The target was a YlbF family regulator from Clostridia, or possibly one domain of it. The site lay almost entirely on helices, with a hydrophobic patch alongside polar and charged residues, and the binder was a nanobody.

Target sequence: MRRIDELKKEIIHEILNSEEYREYRRLQSEINRTPDLKRQVDEFRMRNFELQNSENVPDMFAAMENLNKEYADMRNQDIVNRYLMTEITFCRFMRDIYKDIAEAIDIDLDFLG

Starting nanobody: QVQLQESGGGLVQAGGSLRLSCAASGTIYRIKVSGWYRQAPGKERELVAGITDSGTTDYADSVKGRFTISRDNAKNTVYLQMNSLKPEDTAVYYCAVIAIERTDPDLLYLYWGQGTQVTVSS

Predicted structure:
């Protein structure tokens, strides 16, 4: 086993034990114990991602307004807001690691974007 | 958080021109689409014009040929050039932006300006 393979395992271990990951997973578990809420969160995120590739301006604005109205009650729940904030925090934590690696390699990775 | 600042409204004679500006500030990662809505008293709000990050534009039929939407990406600013204004263009004009924030690259958010009054007199 190469040294880099050992280091990859060590990084994964540290990520799984990080405060950012554990808090995200704790709140994810709370959401999962409410299946209807989990379904709504997952649907909201999927529909939001689908809009990112649209080029139809009236449809985009209408869809975003409808999406916000349909999920307003879900979005106003404190547990949902905390879950999304911890997801953001964990994703930022991961992006910082990837960014440091990319900068150290000194290769333009924008084409992978 | 993203904030929208509209400017350029006012009173103008029929046949005149106005240029609206909407500057977006805050934690913007990528503006996906910017647009202008208007709402006259007693009427529903309607989309006037919009422009996507790729440059695709769309206009309401009532303003085609008279209004032009454009953007300055360096300033995160969208403009609406309104020519040949008519009294029926009188309304509060609202900037609307769909964007991704720097802190959440996974989700689009919809932002609204506070509105600017455009009044066209005969």
């Amino acid at each position: 086993m190469r040294r880099i393979d050992e280091l990859k395992k060590e990084i994964i271990h540290e990520i799984l034990n990080s405060e950012e990951y554990r808090e995200y997973r704790r709140l994810q578990s709370e959401i999962n114990r409410t299946p209807d809420l989990k379904r709504q969160v997952d649907e909201f995120r999927m529909r939001n991602f689908e809009l990112q590739n649209s080029e139809n301006v009236p449809d985009m604005f209408a869809a975003m307004e409808n999406l916000n109205k349909e999920y307003a009650d879900m979005r106003n729940q404190d547990i949902v807001n905390r879950y999304l904030m911890t997801e953001i925090t964990f994703c930022r934590f991961m992006r910082d690691i990837y960014k440091d690696i990319a900068e150290a390699i000194d290769i333009d990775l924008d084409f992978l974007g | 958080q993203v904030q929208l600042q509209e400017s350029g409204g006012g009173l103008v004679q029929a046949g005149g021109s106005l240029r609206l500006s909407c500057a977006a500030s805050g934690t913007i990662y990528r503006i996906k689409v910017s647009g202008w809505y208007r709402q006259a008293p007693g009427k529903e709000r309607e989309l006037v014009a919009g422009i996507t990050d790729s440059g695709t534009t769309d206009y309401a039929d009532s303003v085609k040929g008279r209004f032009t939407i454009s953007r300055d990406n360096a300033k995160n600013t969208v403009y609406l050039q309104m020519n040949s204004l008519k009294p029926e263009d009188t309304a509060v004009y609202y900037c609307a932006v769909i964007a991704i924030e720097r802190t959440d690259p996974d989700l689009l958010y919809l932002y609204w300006g506070q509105g600017t009054q455009v009044t066209v007199s005969s």

Every structure and binding outcome here was computed, and none was measured. Numbering runs sequentially along each chain and follows no antibody scheme.

At the start, binder Val33, Tyr37, Leu47, Ala96, Ile98 and Leu110 surrounded target Phe61. The nanobody's second binding loop, CDR2, hydrogen-bonded to target Glu55, while the long third loop, CDR3, reached past target Asn48 and Gln52 to Ile88. Each candidate made two swaps in the best design so far.

## Candidate 1

We began with Ile98 to Pro and Pro105 to Val. Ile98 had rested against target Met60, Phe61 and Met64, while Pro105 only grazed target Arg95. The prediction for this pair was impaired binding.

No reliable pose emerged, so the new contacts were unknown. Proline may have distorted the backbone while removing hydrophobic contact.

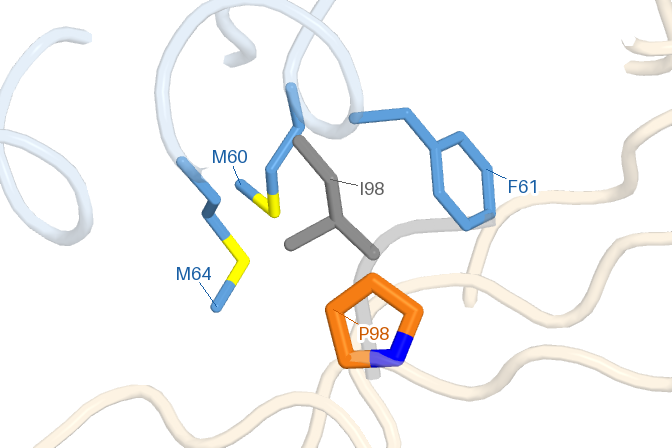
Ile98 to Pro near target Met60, Phe61 and Met64, with the old side chain gray, the new one orange and target residues blue. Each close-up shows one of several predicted models, with close polar atoms joined by dashes; the text goes by what most predictions agree on, which may be fewer bonds.

## Candidate 2

Next we examined Gly35 to Phe with Ala96 to Leu. Both sat by target Phe61, the glycine brushing it and the alanine packed against it. Predicted binding was greatly diminished.

The nanobody could not be placed with confidence. Two bulky side chains probably crowded the space that the target's ring needed.

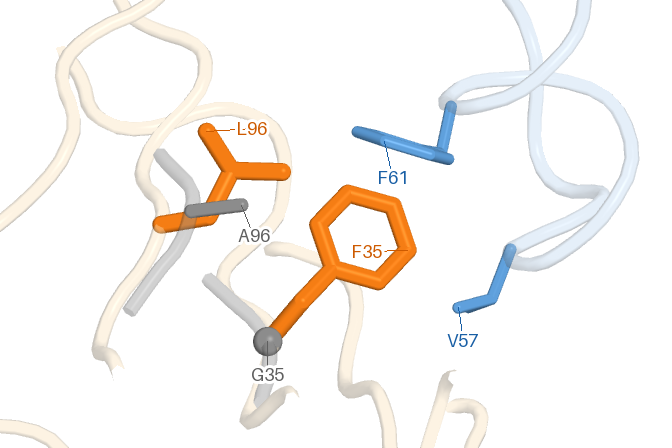
Gly35 to Phe and Ala96 to Leu, with target Val57 and Phe61.

## Candidate 3

Thr52 to Ser came with Leu110 to Ala. Thr52 had hydrogen-bonded to target Glu55, and Leu110 had lain across target Phe61, Met64 and Glu65. This form was predicted to bind worse than the starting design.

Its pose was uncertain, but alanine plausibly left part of the hydrophobic patch uncovered.

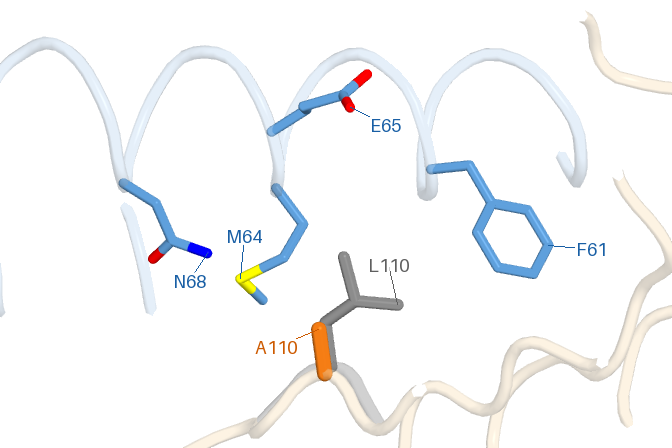
Leu110 to Ala, with target Phe61, Met64, Glu65 and Asn68.

## Candidate 4

Gly35 to Tyr and Leu110 to Phe put aromatic rings at two positions bordering target Phe61. In computed binding, the advantage went to the starting design by a wide margin.

Again there was no trustworthy pose. Crowding around target Phe61 seemed likely, though either ring could have caused it.

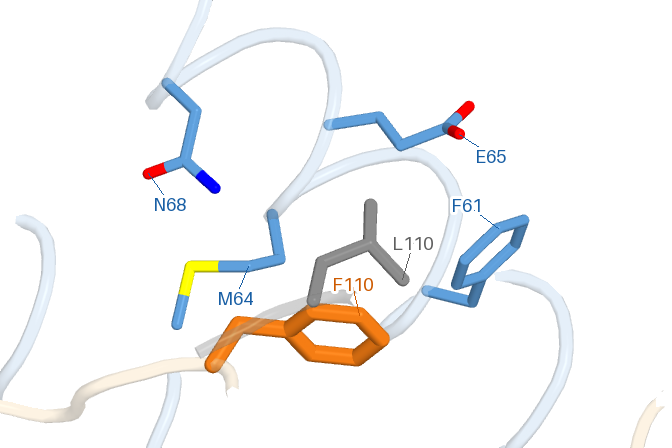
Leu110 to Phe, with target Phe61, Met64, Glu65 and Asn68.

## Candidate 5

Pro105 to Tyr was paired with Leu108 to Trp. The proline had made little contact, whereas Leu108 touched target Leu51, Gln52 and Met64 and hydrogen-bonded through its backbone to target Asn48. The model returned essentially unaltered binding, so the starting design stayed.

Tyr105 now met target Leu84, Glu87 and Ile88. Trp108 kept the backbone bond but left target Leu51 and Met64, so gains and losses may have cancelled.

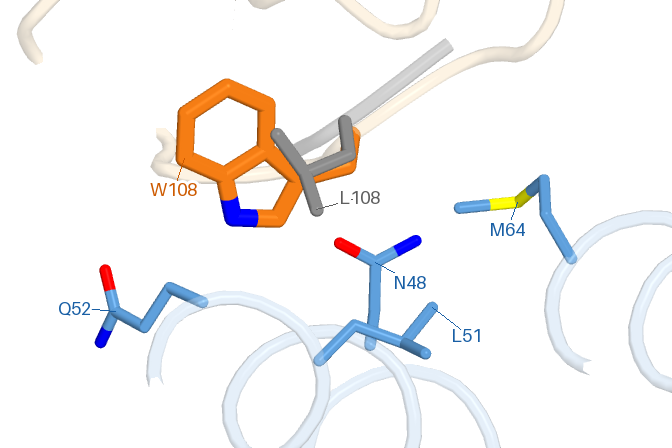
Leu108 to Trp, with target Asn48, Leu51, Gln52 and Met64.

## Candidate 6

Here we looked at Thr52 to Arg and Asp106 to Glu. Thr52 had bonded to target Glu55; Asp106 had a backbone bond to target Gln52 and sat near the similarly charged target Glu87. Modelled binding was diminished.

Glu106 kept the backbone bond. Arg52 bonded to the backbone of target Ser54 and Val57, and both it and binder Ser54 lacked a bond to target Glu55. Disturbing that polar network was a likely cost.

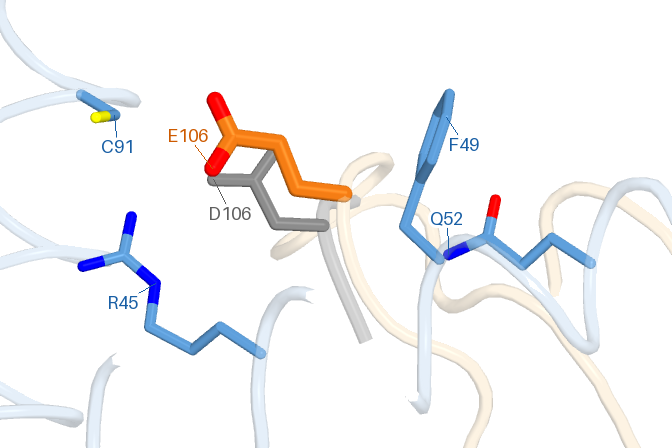
Asp106 to Glu, with target Arg45, Phe49, Gln52 and Cys91.

## Candidate 7

Arg102 to Glu and Thr103 to Pro changed the middle of CDR3. Arg102 had no steady partner, and Thr103 only skimmed target Ile88 and Arg92. This form was predicted to outperform the start and became the best design so far.

Glu102 packed against target Ile88 and formed a salt bridge with target Arg92, while Pro103 leaned on target Arg95. A negative charge presumably suited these arginines, and proline may have steadied the loop.

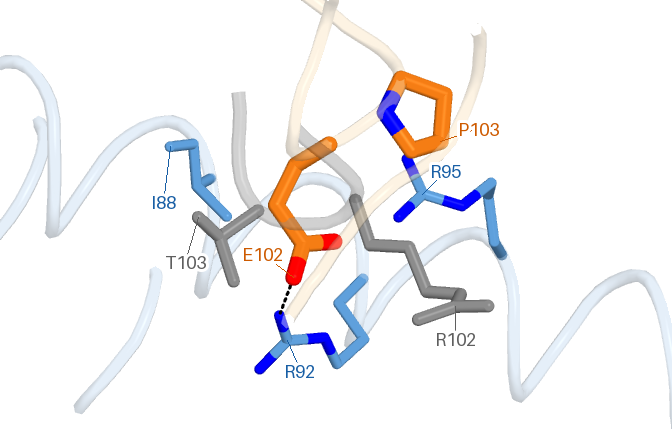
Arg102 to Glu and Thr103 to Pro near target Ile88, Arg92 and Arg95, with the old binder laid onto the new pose.

## Candidate 8

On that new background came Ala96 to Asn and Pro103 to Asp. The alanine had touched target Phe61, and the proline target Arg95. The binding prediction favored the best design so far.

Asn96 still met target Phe61, but Asp103 hardly reached the target, and binder Tyr109 lost target Arg75. A polar amide in a hydrophobic spot, or a looser loop, could have been responsible.

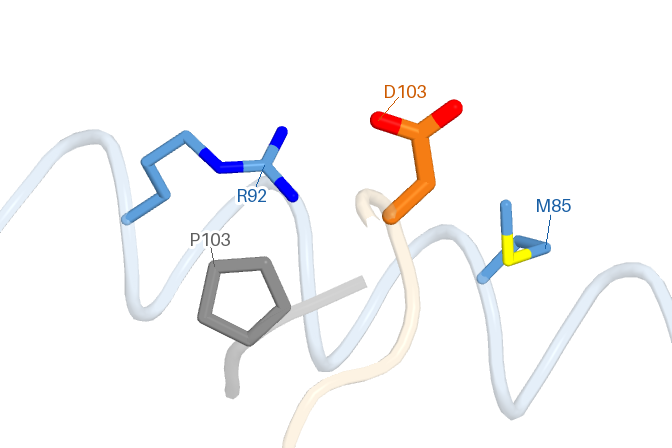
Pro103 to Asp near target Met85 and Arg92, with the old binder laid onto the new pose.

## Candidate 9

Gly35 to Leu and Asp106 to Leu replaced the glycine beside target Phe61 and the aspartate whose backbone bonded to target Gln52. The calculation indicated impaired binding.

Leu106 kept that bond. Leu35 and binder Trp112 gained contact with target Phe61, but binder Val33, Leu47 and Ala96 lost theirs. The added bulk seemed to displace the ring from its usual neighbors.

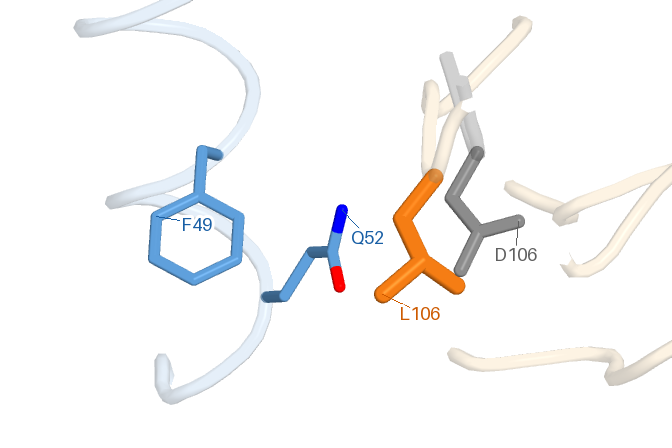
Asp106 to Leu, with target Phe49 and Gln52.

## Candidate 10

We then considered Asp106 to Ala with Tyr109 to Asn. Asp106 had held target Gln52 through its backbone, and Tyr109 had rested on target Arg75. Predicted binding was enhanced, and both swaps were carried forward.

Ala106 preserved the backbone bond, Asn109 made only faint contact, and binder Glu102 gained a salt bridge to target Arg95. Shedding an unneeded charge may have let the loop settle, although neither swap was tested alone.

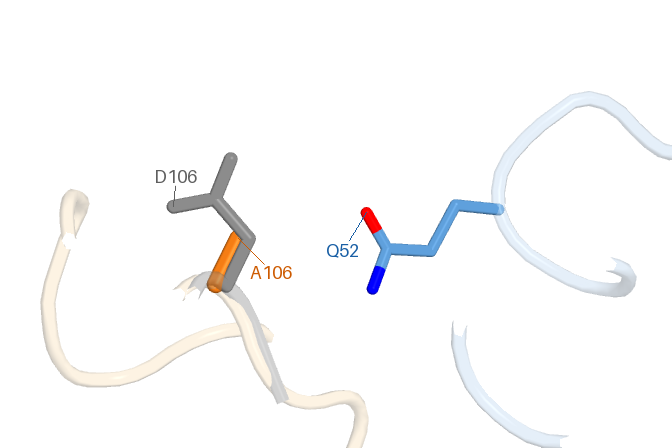
Asp106 to Ala, with target Gln52.

## Candidate 11

Ser34 to Gly accompanied Pro105 to Asn. Ser34 had lightly touched target Phe61, and Pro105 by now lay against target Glu87. This form was expected to bind better than the best design so far, and replaced it.

Asn105 hydrogen-bonded to target Glu87 and, through its backbone, to target Arg45. The backbones of binder Thr27 and Glu101 also picked up target Arg92. These polar contacts offered a likely explanation, while any contribution from Gly34 did not show in its contacts.

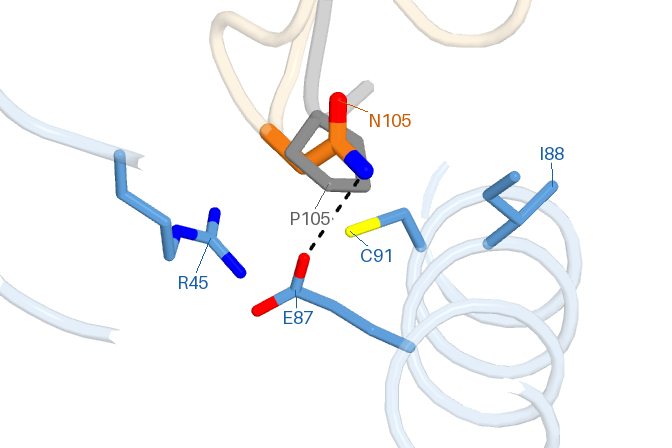
Pro105 to Asn, with target Arg45, Glu87, Ile88 and Cys91.

## Candidate 12

Leu108 to Tyr and Leu110 to Trp replaced the leucines that shared target Met64. In predicted binding, the best design so far held a large advantage.

Trp110 kept the same partners, but Tyr108 lost target Met64, and binder Asn105 and Ala106 lost their backbone bonds to the target. The larger rings probably pushed the loop out of position.

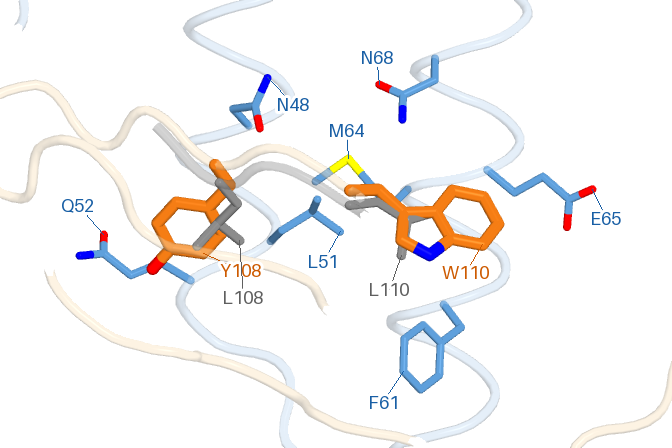
Leu108 to Tyr and Leu110 to Trp, with target Asn48, Leu51, Gln52, Phe61 and Met64.

## Candidate 13

Ser54 to Asn was combined with Glu102 to Asp. Binder Ser54 had bonded to target Glu55, and Glu102 had bridged target Arg92 and Arg95. The model reported severely impaired binding.

Asn54 kept its bond. Asp102 held target Arg92 but lost target Arg95 and Cys91, and the backbone bonds from binder Thr27 and Glu101 disappeared. Aspartate had the same charge but, one carbon shorter, apparently lacked the reach.

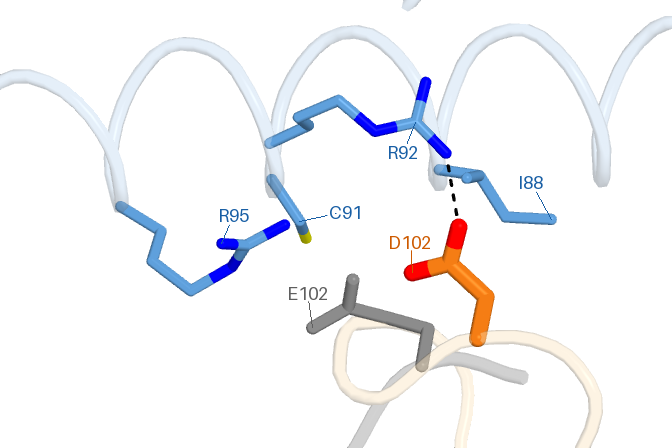
Glu102 to Asp, with target Ile88, Cys91, Arg92 and Arg95.

## Candidate 14

We turned to Asn105 to Leu and Leu108 to Arg. Asn105 had bonded to target Arg45 and Glu87, and Leu108 had covered target Leu51, Gln52 and Met64. Computed binding fell sharply.

Leu105 touched target Glu87 and Cys91 without hydrogen bonds, and Arg108 retained only its backbone bond to target Asn48. Each swap plausibly mismatched its surroundings, one greasy among polar partners and the other charged on a hydrophobic surface.

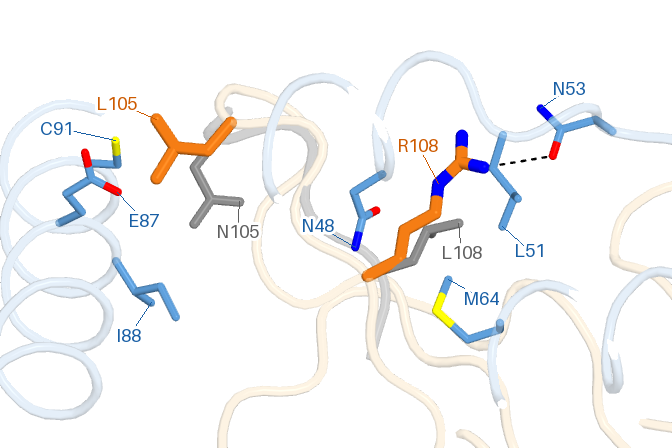
Asn105 to Leu and Leu108 to Arg, with target Asn48, Leu51, Met64, Glu87 and Cys91.

## Candidate 15

Glu102 to Tyr and Leu110 to Tyr replaced the acid pairing with target Arg92 and Arg95 and the leucine on target Phe61, Met64 and Glu65. This form was predicted to bind far worse than the best design so far.

Tyr110 kept those neighbors. Tyr102 lay against target Ile88 and Arg92, but a neutral ring could not replace the salt bridges, which likely explained part of the drop.

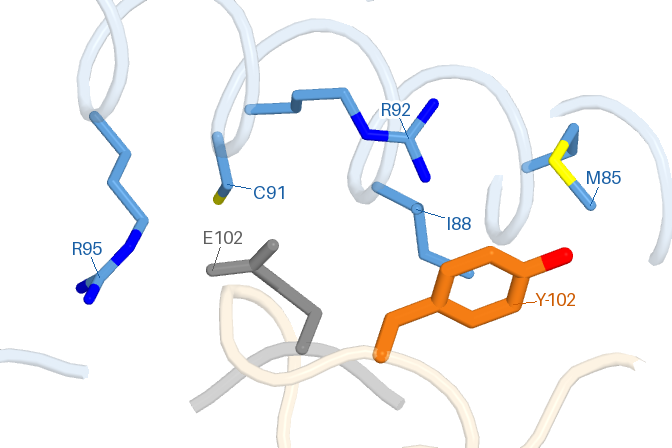
Glu102 to Tyr, with target Ile88, Cys91, Arg92 and Arg95.

## Candidate 16

Ile98 to Tyr came with Asp104 to Trp. Ile98 had sat on target Met60, Phe61 and Met64, while Asp104 touched target Cys91 and formed a salt bridge with target Arg95. The modelled comparison went heavily to the best design so far.

Binder Tyr98 bonded to target Asn48 but left target Met60 and Phe61. Trp104 traded its salt bridge for broader packing, and binder Glu102 lost its bridge to target Arg92. The new contacts apparently could not repay those losses.

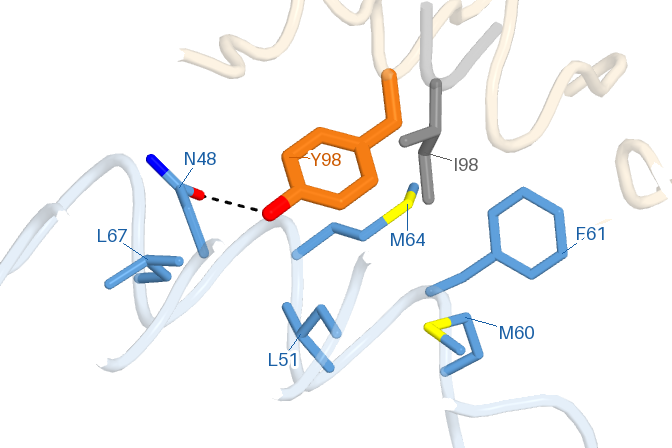
Ile98 to Tyr, with target Asn48, Leu51, Met60, Phe61 and Met64.

## The design and its lessons

The overall best was candidate 11, predicted to bind far better than the start. It carried Ser34 to Gly, Arg102 to Glu, Thr103 to Pro, Pro105 to Asn, Asp106 to Ala and Tyr109 to Asn.

Final sequence: QVQLQESGGGLVQAGGSLRLSCAASGTIYRIKVGGWYRQAPGKERELVAGITDSGTTDYADSVKGRFTISRDNAKNTVYLQMNSLKPEDTAVYYCAVIAIEEPDNALLNLYWGQGTQVTVSS

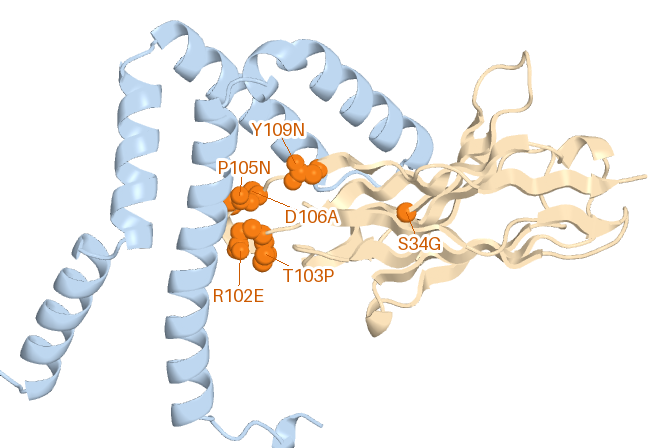
The final complex, with the target pale blue, the binder pale orange and side chains that differ from the start as orange spheres.

So what did this target want? Swaps always came in pairs, so lessons about single positions remained inferences. Around target Phe61 and Met64, the predictions favored aliphatic side chains of moderate size, binder Ile98, Leu108 and Leu110, with small Gly35 and Ala96 leaving room. At target Glu55, they favored keeping the short hydroxyl side chains of binder Thr52, Ser54 and Thr56.

Facing target Arg92 and Arg95, they favored acidic binder residues, Glu102 with its longer reach and Asp104, on either side of Pro103. Further along the loop, they preferred a polar Asn105 for target Glu87 and a small Ala106, with the backbone bonds to target Arg45, Asn48 and Gln52 intact.

On the binder, the predictions argued against bulk at positions 35 and 96, proline or tyrosine at 98, a shorter acid or neutral ring at 102, arginine at 52 or 108, and either alanine or an aromatic ring at 110.